# Tuning a nanobody against a Fibrobacter hypoxanthine phosphoribosyltransferase

The target is hypoxanthine phosphoribosyltransferase from Fibrobacter, a purine salvage enzyme. The site of interest combines β-strand residues with neighboring helices and loops.

Target sequence: MYKLPSAPLITAQEINARLDTLASELKAFDFDVILSALTGSYMFTADLSRRIATPKLRIAFIKASSYGESDQPNATVHISGLEGLDIKGKRVLLIDDILDTGNTMYSLVKAIADYSPASITTCVLLNKESRRTVNYHADFVGFEIEDKFVVGYGLDYANTYRTYPEVWALEEA

Starting nanobody: QVQLQESGGGLVQPGGSLRLSCAASGTIRSNNRMGWYRQAPGKERELVASIIVGIFTKYAESVEGRFTISRDNVKNTLYLQMNSLKPEDTAMYYCRDEPHDSWGQGTQVTVSS

Computed backbone of the complex, before any changes:
Amino acid sequence: MYKLPSAPLITAQEINARLDTLASELKAFDFDVILSALTGSYMFTADLSRRIATPKLRIAFIKASSYGESDQPNATVHISGLEGLDIKGKRVLLIDDILDTGNTMYSLVKAIADYSPASITTCVLLNKESRRTVNYHADFVGFEIEDKFVVGYGLDYANTYRTYPEVWALEEA
Amino acid sequence: QVQLQESGGGLVQPGGSLRLSCAASGTIRSNNRMGWYRQAPGKERELVASIIVGIFTKYAESVEGRFTISRDNVKNTLYLQMNSLKPEDTAMYYCRDEPHDSWGQGTQVTVSS
């Protein structure tokens, strides 16, 4: 059984400040396309994309799935959500919520590379470096966090807490 | 503005090797896709190899297993190691930085028996 602690791990004010600094760094890339990995990154994507918006910037919300139930690091990954969007030769920003082991994100980045984009830049809201099992790093990280079970700001536990404006570290009751 | 300069071409016997280099005048981000292209007389320019460092490499079917693309991000230099060269590899070779749509001037590779 889990409970919320008395204070959030990351406040809404801290998130807003970090979004401003992330956006300042990301604007220089002049991205053509955001690919947002469903579902936990939706708030992060909404807030970040509004800060880097240009008339040409397009967004697709994507899911990655492997054929079968394979967990292998080099498993073939199918991406849904790219229908009607041509990313060949485009400057791509991939947004996700948490980078922990890195296996899924590394496979996703390799699958996106098969579409021959001009570049792939990665940005995650939360990085759990201690959980990493592959040699992969995101290009931009919102916050470095310890190995904690986190919810809020799009992240859920059993579809609970997702709409909270903060990031919370759940504790055992 | 990034300018690209290829070097390392020349005349070589069939079965020989060459290493092409492409130096960039400005910073090229490590997550950019870069590539080697070639153009033989009377033919269209074709992709030979492309790379995003740490993520993927891709080769034309005709060169796979014989050519190796690599990039030194510290030196800001792209390489093409060409082994087991064949007469049909004769062409002008160009490097490219895909996000900036920048080309080099080319370096000639001639493989003659």

Numbering runs sequentially along each chain and follows no antibody scheme. All structures and outcomes here come from computation, not from experiment. Each replacement is made on the template, meaning the best design so far. The first template is the starting nanobody, which has no reliably predicted position on the target.

## 1. F56R

F56R trades an aromatic ring in the binder's CDR2, with no assignable contacts, for a positive charge. With it, the binder is expected to bind less tightly. The complex stays uncertain, so no contact explains the loss.

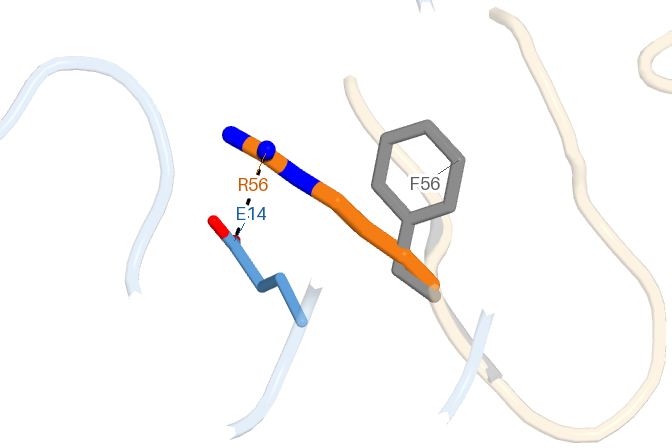
F56R near target E14, with the old binder laid onto the new pose, the old side chain gray, the new one orange and the target blue. In every panel, a dashed line is a polar contact in that particular model; the description keeps to bonds found in a majority of the models.

## 2. N31I

In CDR1, N31I swaps a small amide, whose partners are also undefined, for a branched hydrocarbon. It leaves the predicted hold on the target looser than the template's. Again there is no dependable structure to interpret.

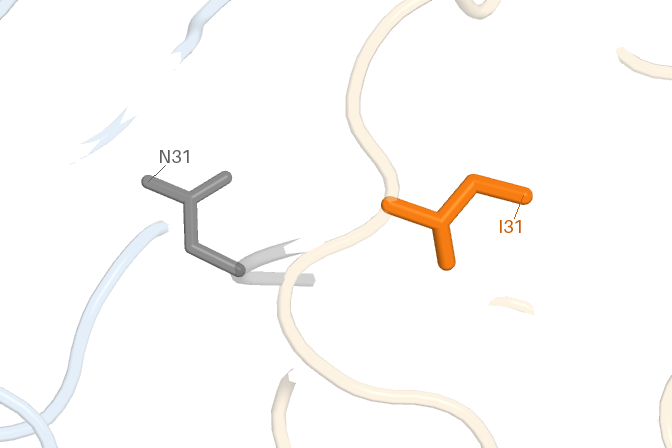
N31I, with the old binder laid onto the new pose and no target residue close enough to draw.

## 3. N31L

N31L gives the same asparagine's place to leucine, which branches farther from the backbone. The computed effect on binding is unfavorable. The binder's placement is still unresolved, and the starting sequence remains the template.

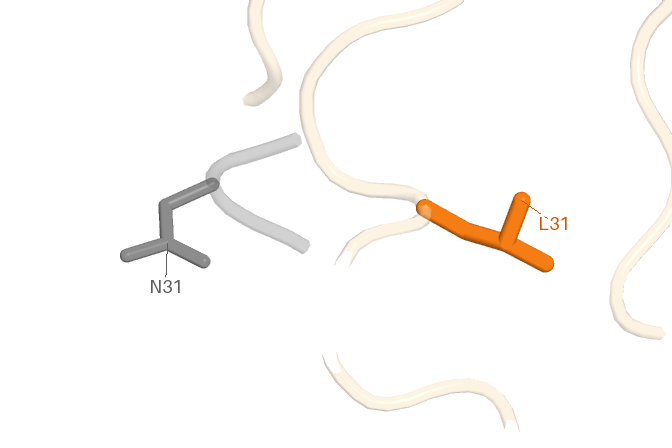
N31L, with the old binder laid onto the new pose and no target residue within drawing range.

## 4. V53W

V53W replaces a CDR2 valine, its contacts unknown, with a large indole. The binder is now expected to bind far more tightly, and this design becomes the template.

A well-defined complex appears, with W53 lying against target V109, T122 and Y136 and hydrogen bonding to the backbone of I120. Tryptophan probably anchors the loop because it can both span this largely nonpolar patch and donate a hydrogen bond, which valine cannot.

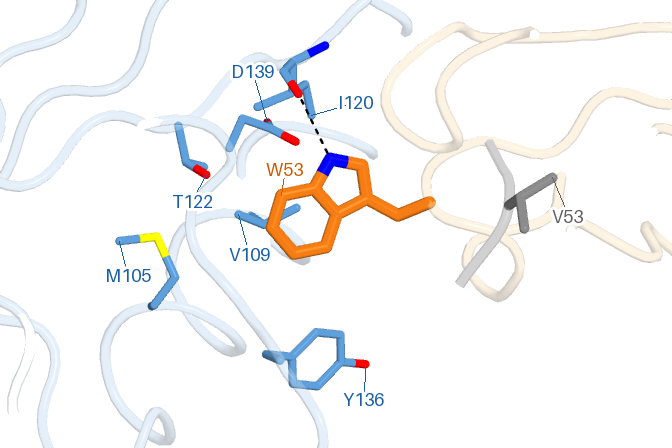
V53W among target M105, V109, I120, T122, Y136 and D139.

## 5. F56W

Binder F56 rests on a target helix, touching Y106, V109, K110 and A113. Enlarging it through F56W leaves the modelled hold far looser than the template's.

W56 touches the same residues, but binder W53 loses its hydrogen bond to target I120. The bigger ring likely shifts the loop and disturbs its neighbor, and F56 is retained.

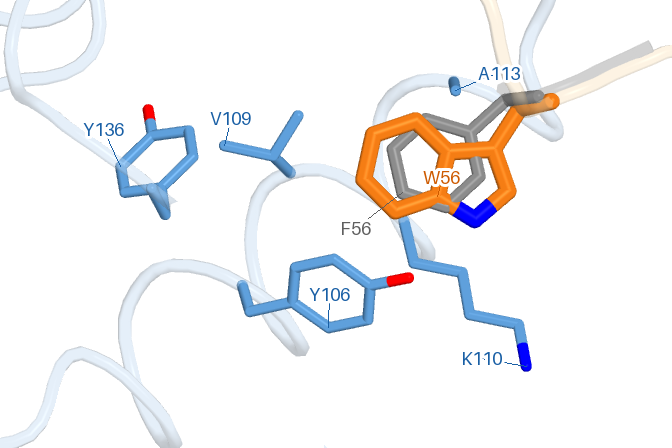
F56W beside target Y106, V109, K110, A113 and Y136.

## 6. K58H

K58H alters a CDR2 lysine that hydrogen bonds to target S116 and the backbone of D114. The predicted effect on binding is unfavorable. Histidine makes no lasting contact, presumably because it is too short to reach the end of the helix as lysine's flexible chain does.

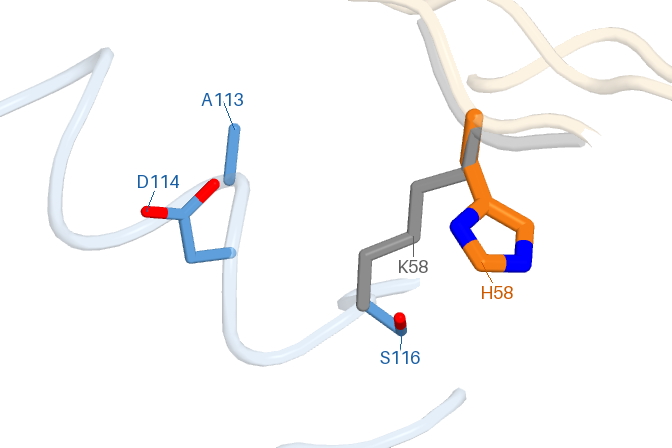
K58H with target A113, D114 and S116.

## 7. I55V

I55V removes one carbon from a CDR2 side chain that leans on target Y106 and Y136. With it, the binder is expected to bind about as tightly, and the template keeps isoleucine. Valine only grazes Y106, which suggests that the lost packing is worth little.

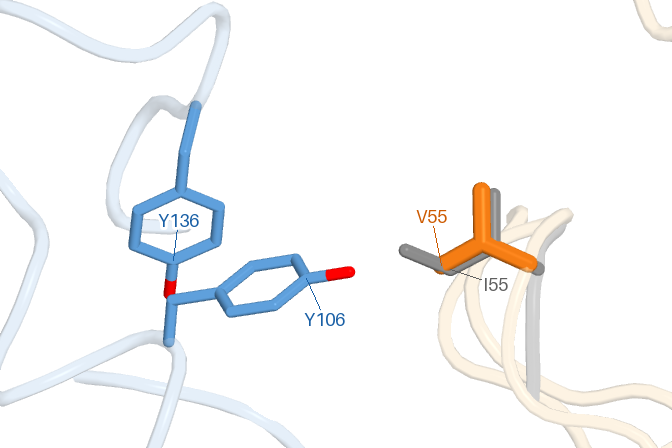
I55V next to target Y106 and Y136.

## 8. I52M

Binder I52, in CDR2, sits against target strand residues S119 and I120. I52M leaves the predicted hold far looser, and the binder can no longer be placed with confidence. Methionine is also hydrophobic, so the compact, β-branched shape of isoleucine is probably what matters here.

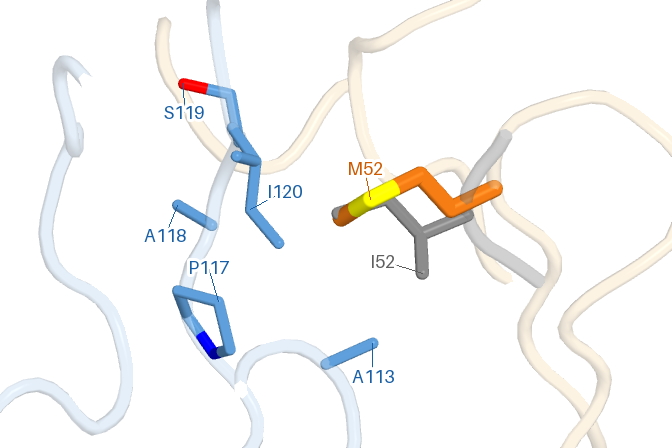
I52M with target A113, P117, A118, S119 and I120.

## 9. N31T

In the template, binder N31 touches target I120 and shares a backbone-to-backbone hydrogen bond with it, while its side chain bonds to T121 and the I120 backbone. The computed effect of N31T on binding is favorable, and the replacement is carried forward.

Threonine keeps the backbone pairing and the packing but gives up the side-chain bonds, so the contacts alone do not explain the gain. A small β-branched residue may favor the extended backbone that pairs with a strand. Isoleucine is also β-branched and fares worse, but it is larger, nonpolar and tried without W53.

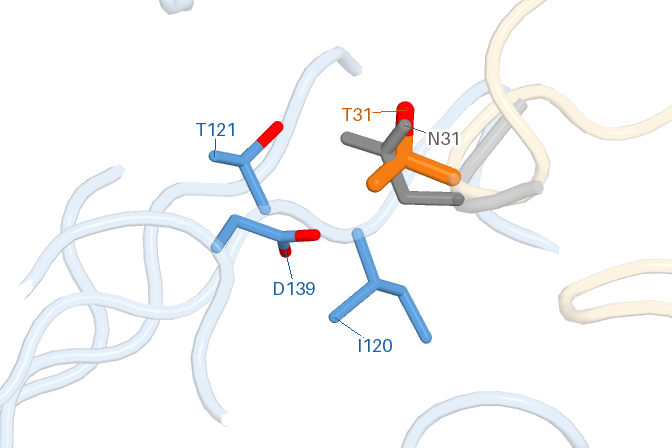
N31T beside target I120, T121 and D139.

## 10. T31Y

T31Y puts a phenol ring where the binder's threonine pairs with and touches target I120. With it, the binder is expected to bind far less tightly.

Tyrosine keeps the backbone bond and reaches target F29, T121 and D139, and binder I55 regains contact with target Y136. Binder R29, however, comes away from target F29. The ring may crowd CDR1 out of its preferred seat, at a cost that the new contacts do not repay.

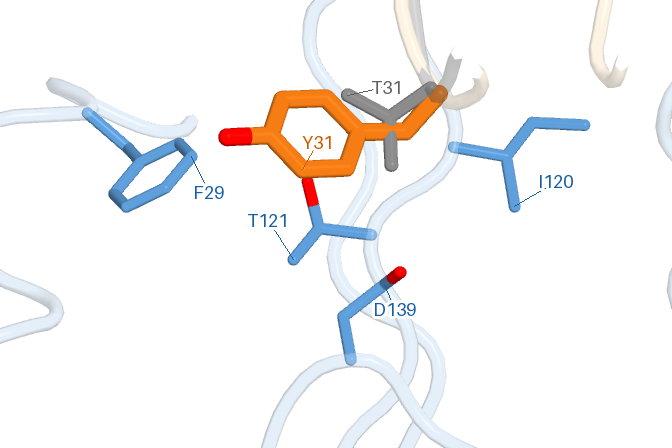
T31Y among target F29, I120, T121 and D139.

## 11. P99S

In CDR3, P99 lies against target A118 and S119, and its backbone hydrogen bonds to target R91. P99S leaves the modelled hold far looser, with no trustworthy binding geometry. Proline likely supplies both a nonpolar surface and a backbone restraint that serine lacks.

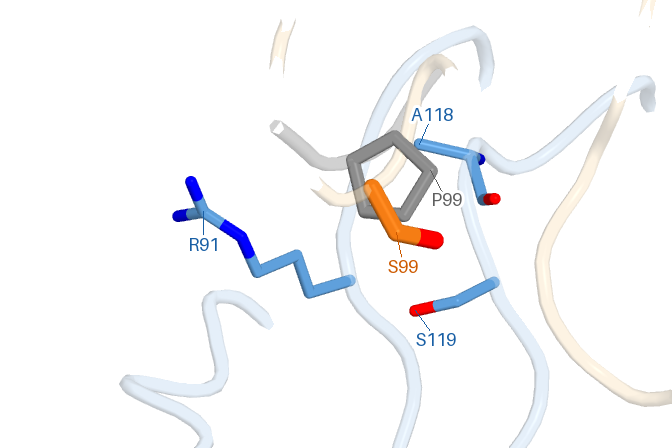
P99S laid onto the earlier design's pose, with target R91, A118 and S119.

## 12. E98W

E98W exchanges a CDR3 glutamate that touches target A118 for a bulky aromatic residue. Its predicted effect on binding is unfavorable.

Tryptophan still touches only A118. Meanwhile binder R33 moves a hydrogen bond from the backbone of target P117 to that of S116, and binder P99 loses target S119. The extra bulk seems to unsettle nearby residues without finding a new partner.

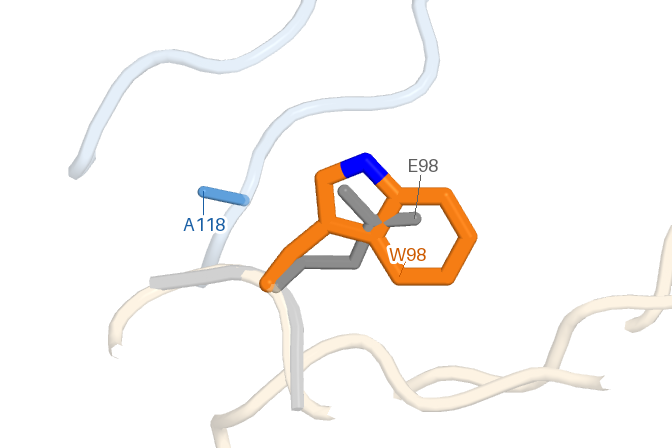
E98W next to target A118.

## 13. R29E

R29E reverses the charge of a CDR1 residue that rests on target F29. With it, the binder is expected to bind less tightly. Glutamate finds no stable contact, plausibly because a shorter, anionic side chain suits an aromatic ring less well than a long, cationic one.

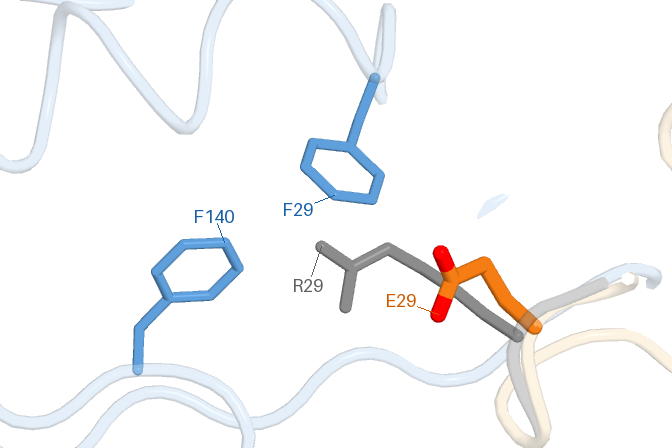
R29E near target F29 and F140.

## 14. P99L

P99L puts leucine in place of the binder proline that engages target R91, A118 and S119. It leaves the predicted hold far looser, and the complex becomes uncertain. Since polar and hydrophobic replacements both fare badly, proline's ring and restricted backbone are the likely requirement.

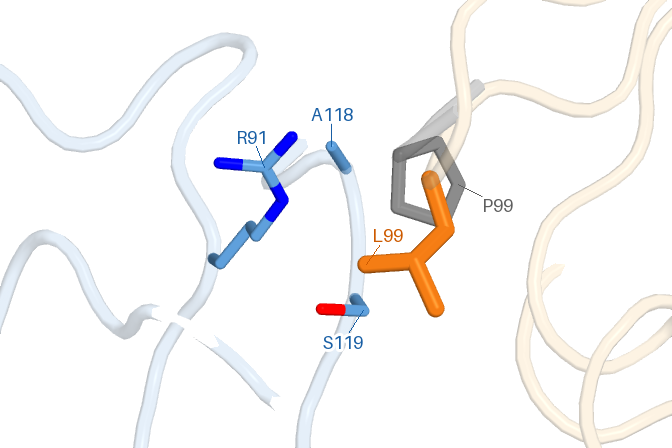
P99L laid onto the earlier design's pose, with target R91, A118 and S119.

## 15. H100E

H100E introduces a negative charge at a CDR3 position with no persistent target contact. The computed effect on binding is favorable, and this design becomes the template. Glutamate makes no persistent contact either, so the cause is unclear, though longer-range electrostatics or loop conformation could contribute.

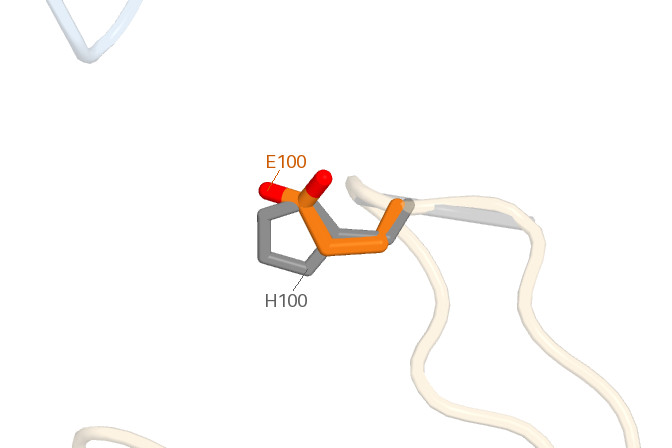
H100E, with no target residue near enough to draw.

## 16. I55Y

I55Y places an aromatic ring where the binder's isoleucine now touches just target Y106. With it, the binder is expected to bind less tightly, so I55 stays. Tyrosine leaves Y106 and only brushes target N135. Given that valine is tolerated, the position seems to suit a modest aliphatic side chain.

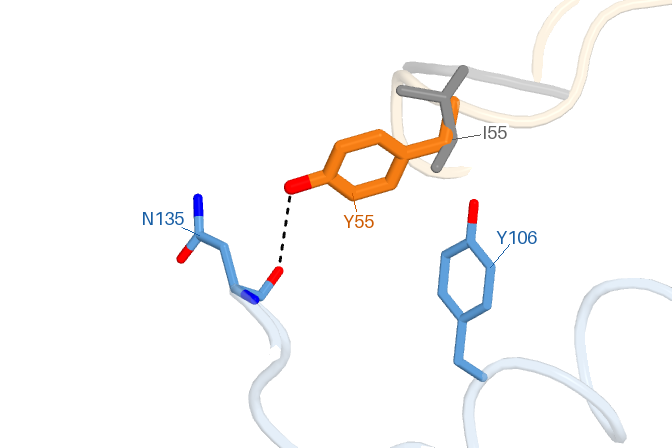
I55Y with target Y106 and N135.

## The final design and what the target favors

The best design carries N31T/V53W/H100E. It has a confidently modelled interface and is predicted to bind far more tightly than the starting nanobody, with V53W the largest step.

Final sequence: QVQLQESGGGLVQPGGSLRLSCAASGTIRSTNRMGWYRQAPGKERELVASIIWGIFTKYAESVEGRFTISRDNVKNTLYLQMNSLKPEDTAMYYCRDEPEDSWGQGTQVTVSS

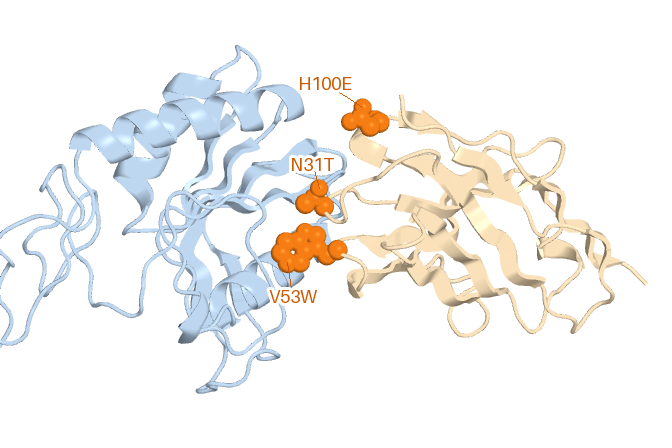
The final complex, with the target pale blue, the binder pale orange and the side chains that differ from the start as orange spheres.

The predictions favor a binder that hydrogen bonds to the target's backbone between A113 and I120 while covering the adjacent helix. In CDR2, that means tryptophan at 53 to pack and donate a hydrogen bond, compact isoleucine at 52 against the strand, phenylalanine at 56 on the helix and a long donor such as lysine at 58. Position 55 accepts isoleucine or valine.

In CDR1, they favor a small threonine at 31, paired with target I120, and arginine at 29 against target F29. Binder R33 bonds to the backbone of target A113, P117 and A118, although no trial replaces it. In CDR3, they favor proline at 99 against target R91, A118 and S119, glutamate over tryptophan at 98, and glutamate over histidine at 100.

The models argue against larger aromatic rings at binder positions 31, 55, 56 and 98, a shorter side chain at 58 and charge reversal at 29. Above all, they favor keeping W53, I52 and P99, since every design tried without one of them lacks a reliably predicted complex.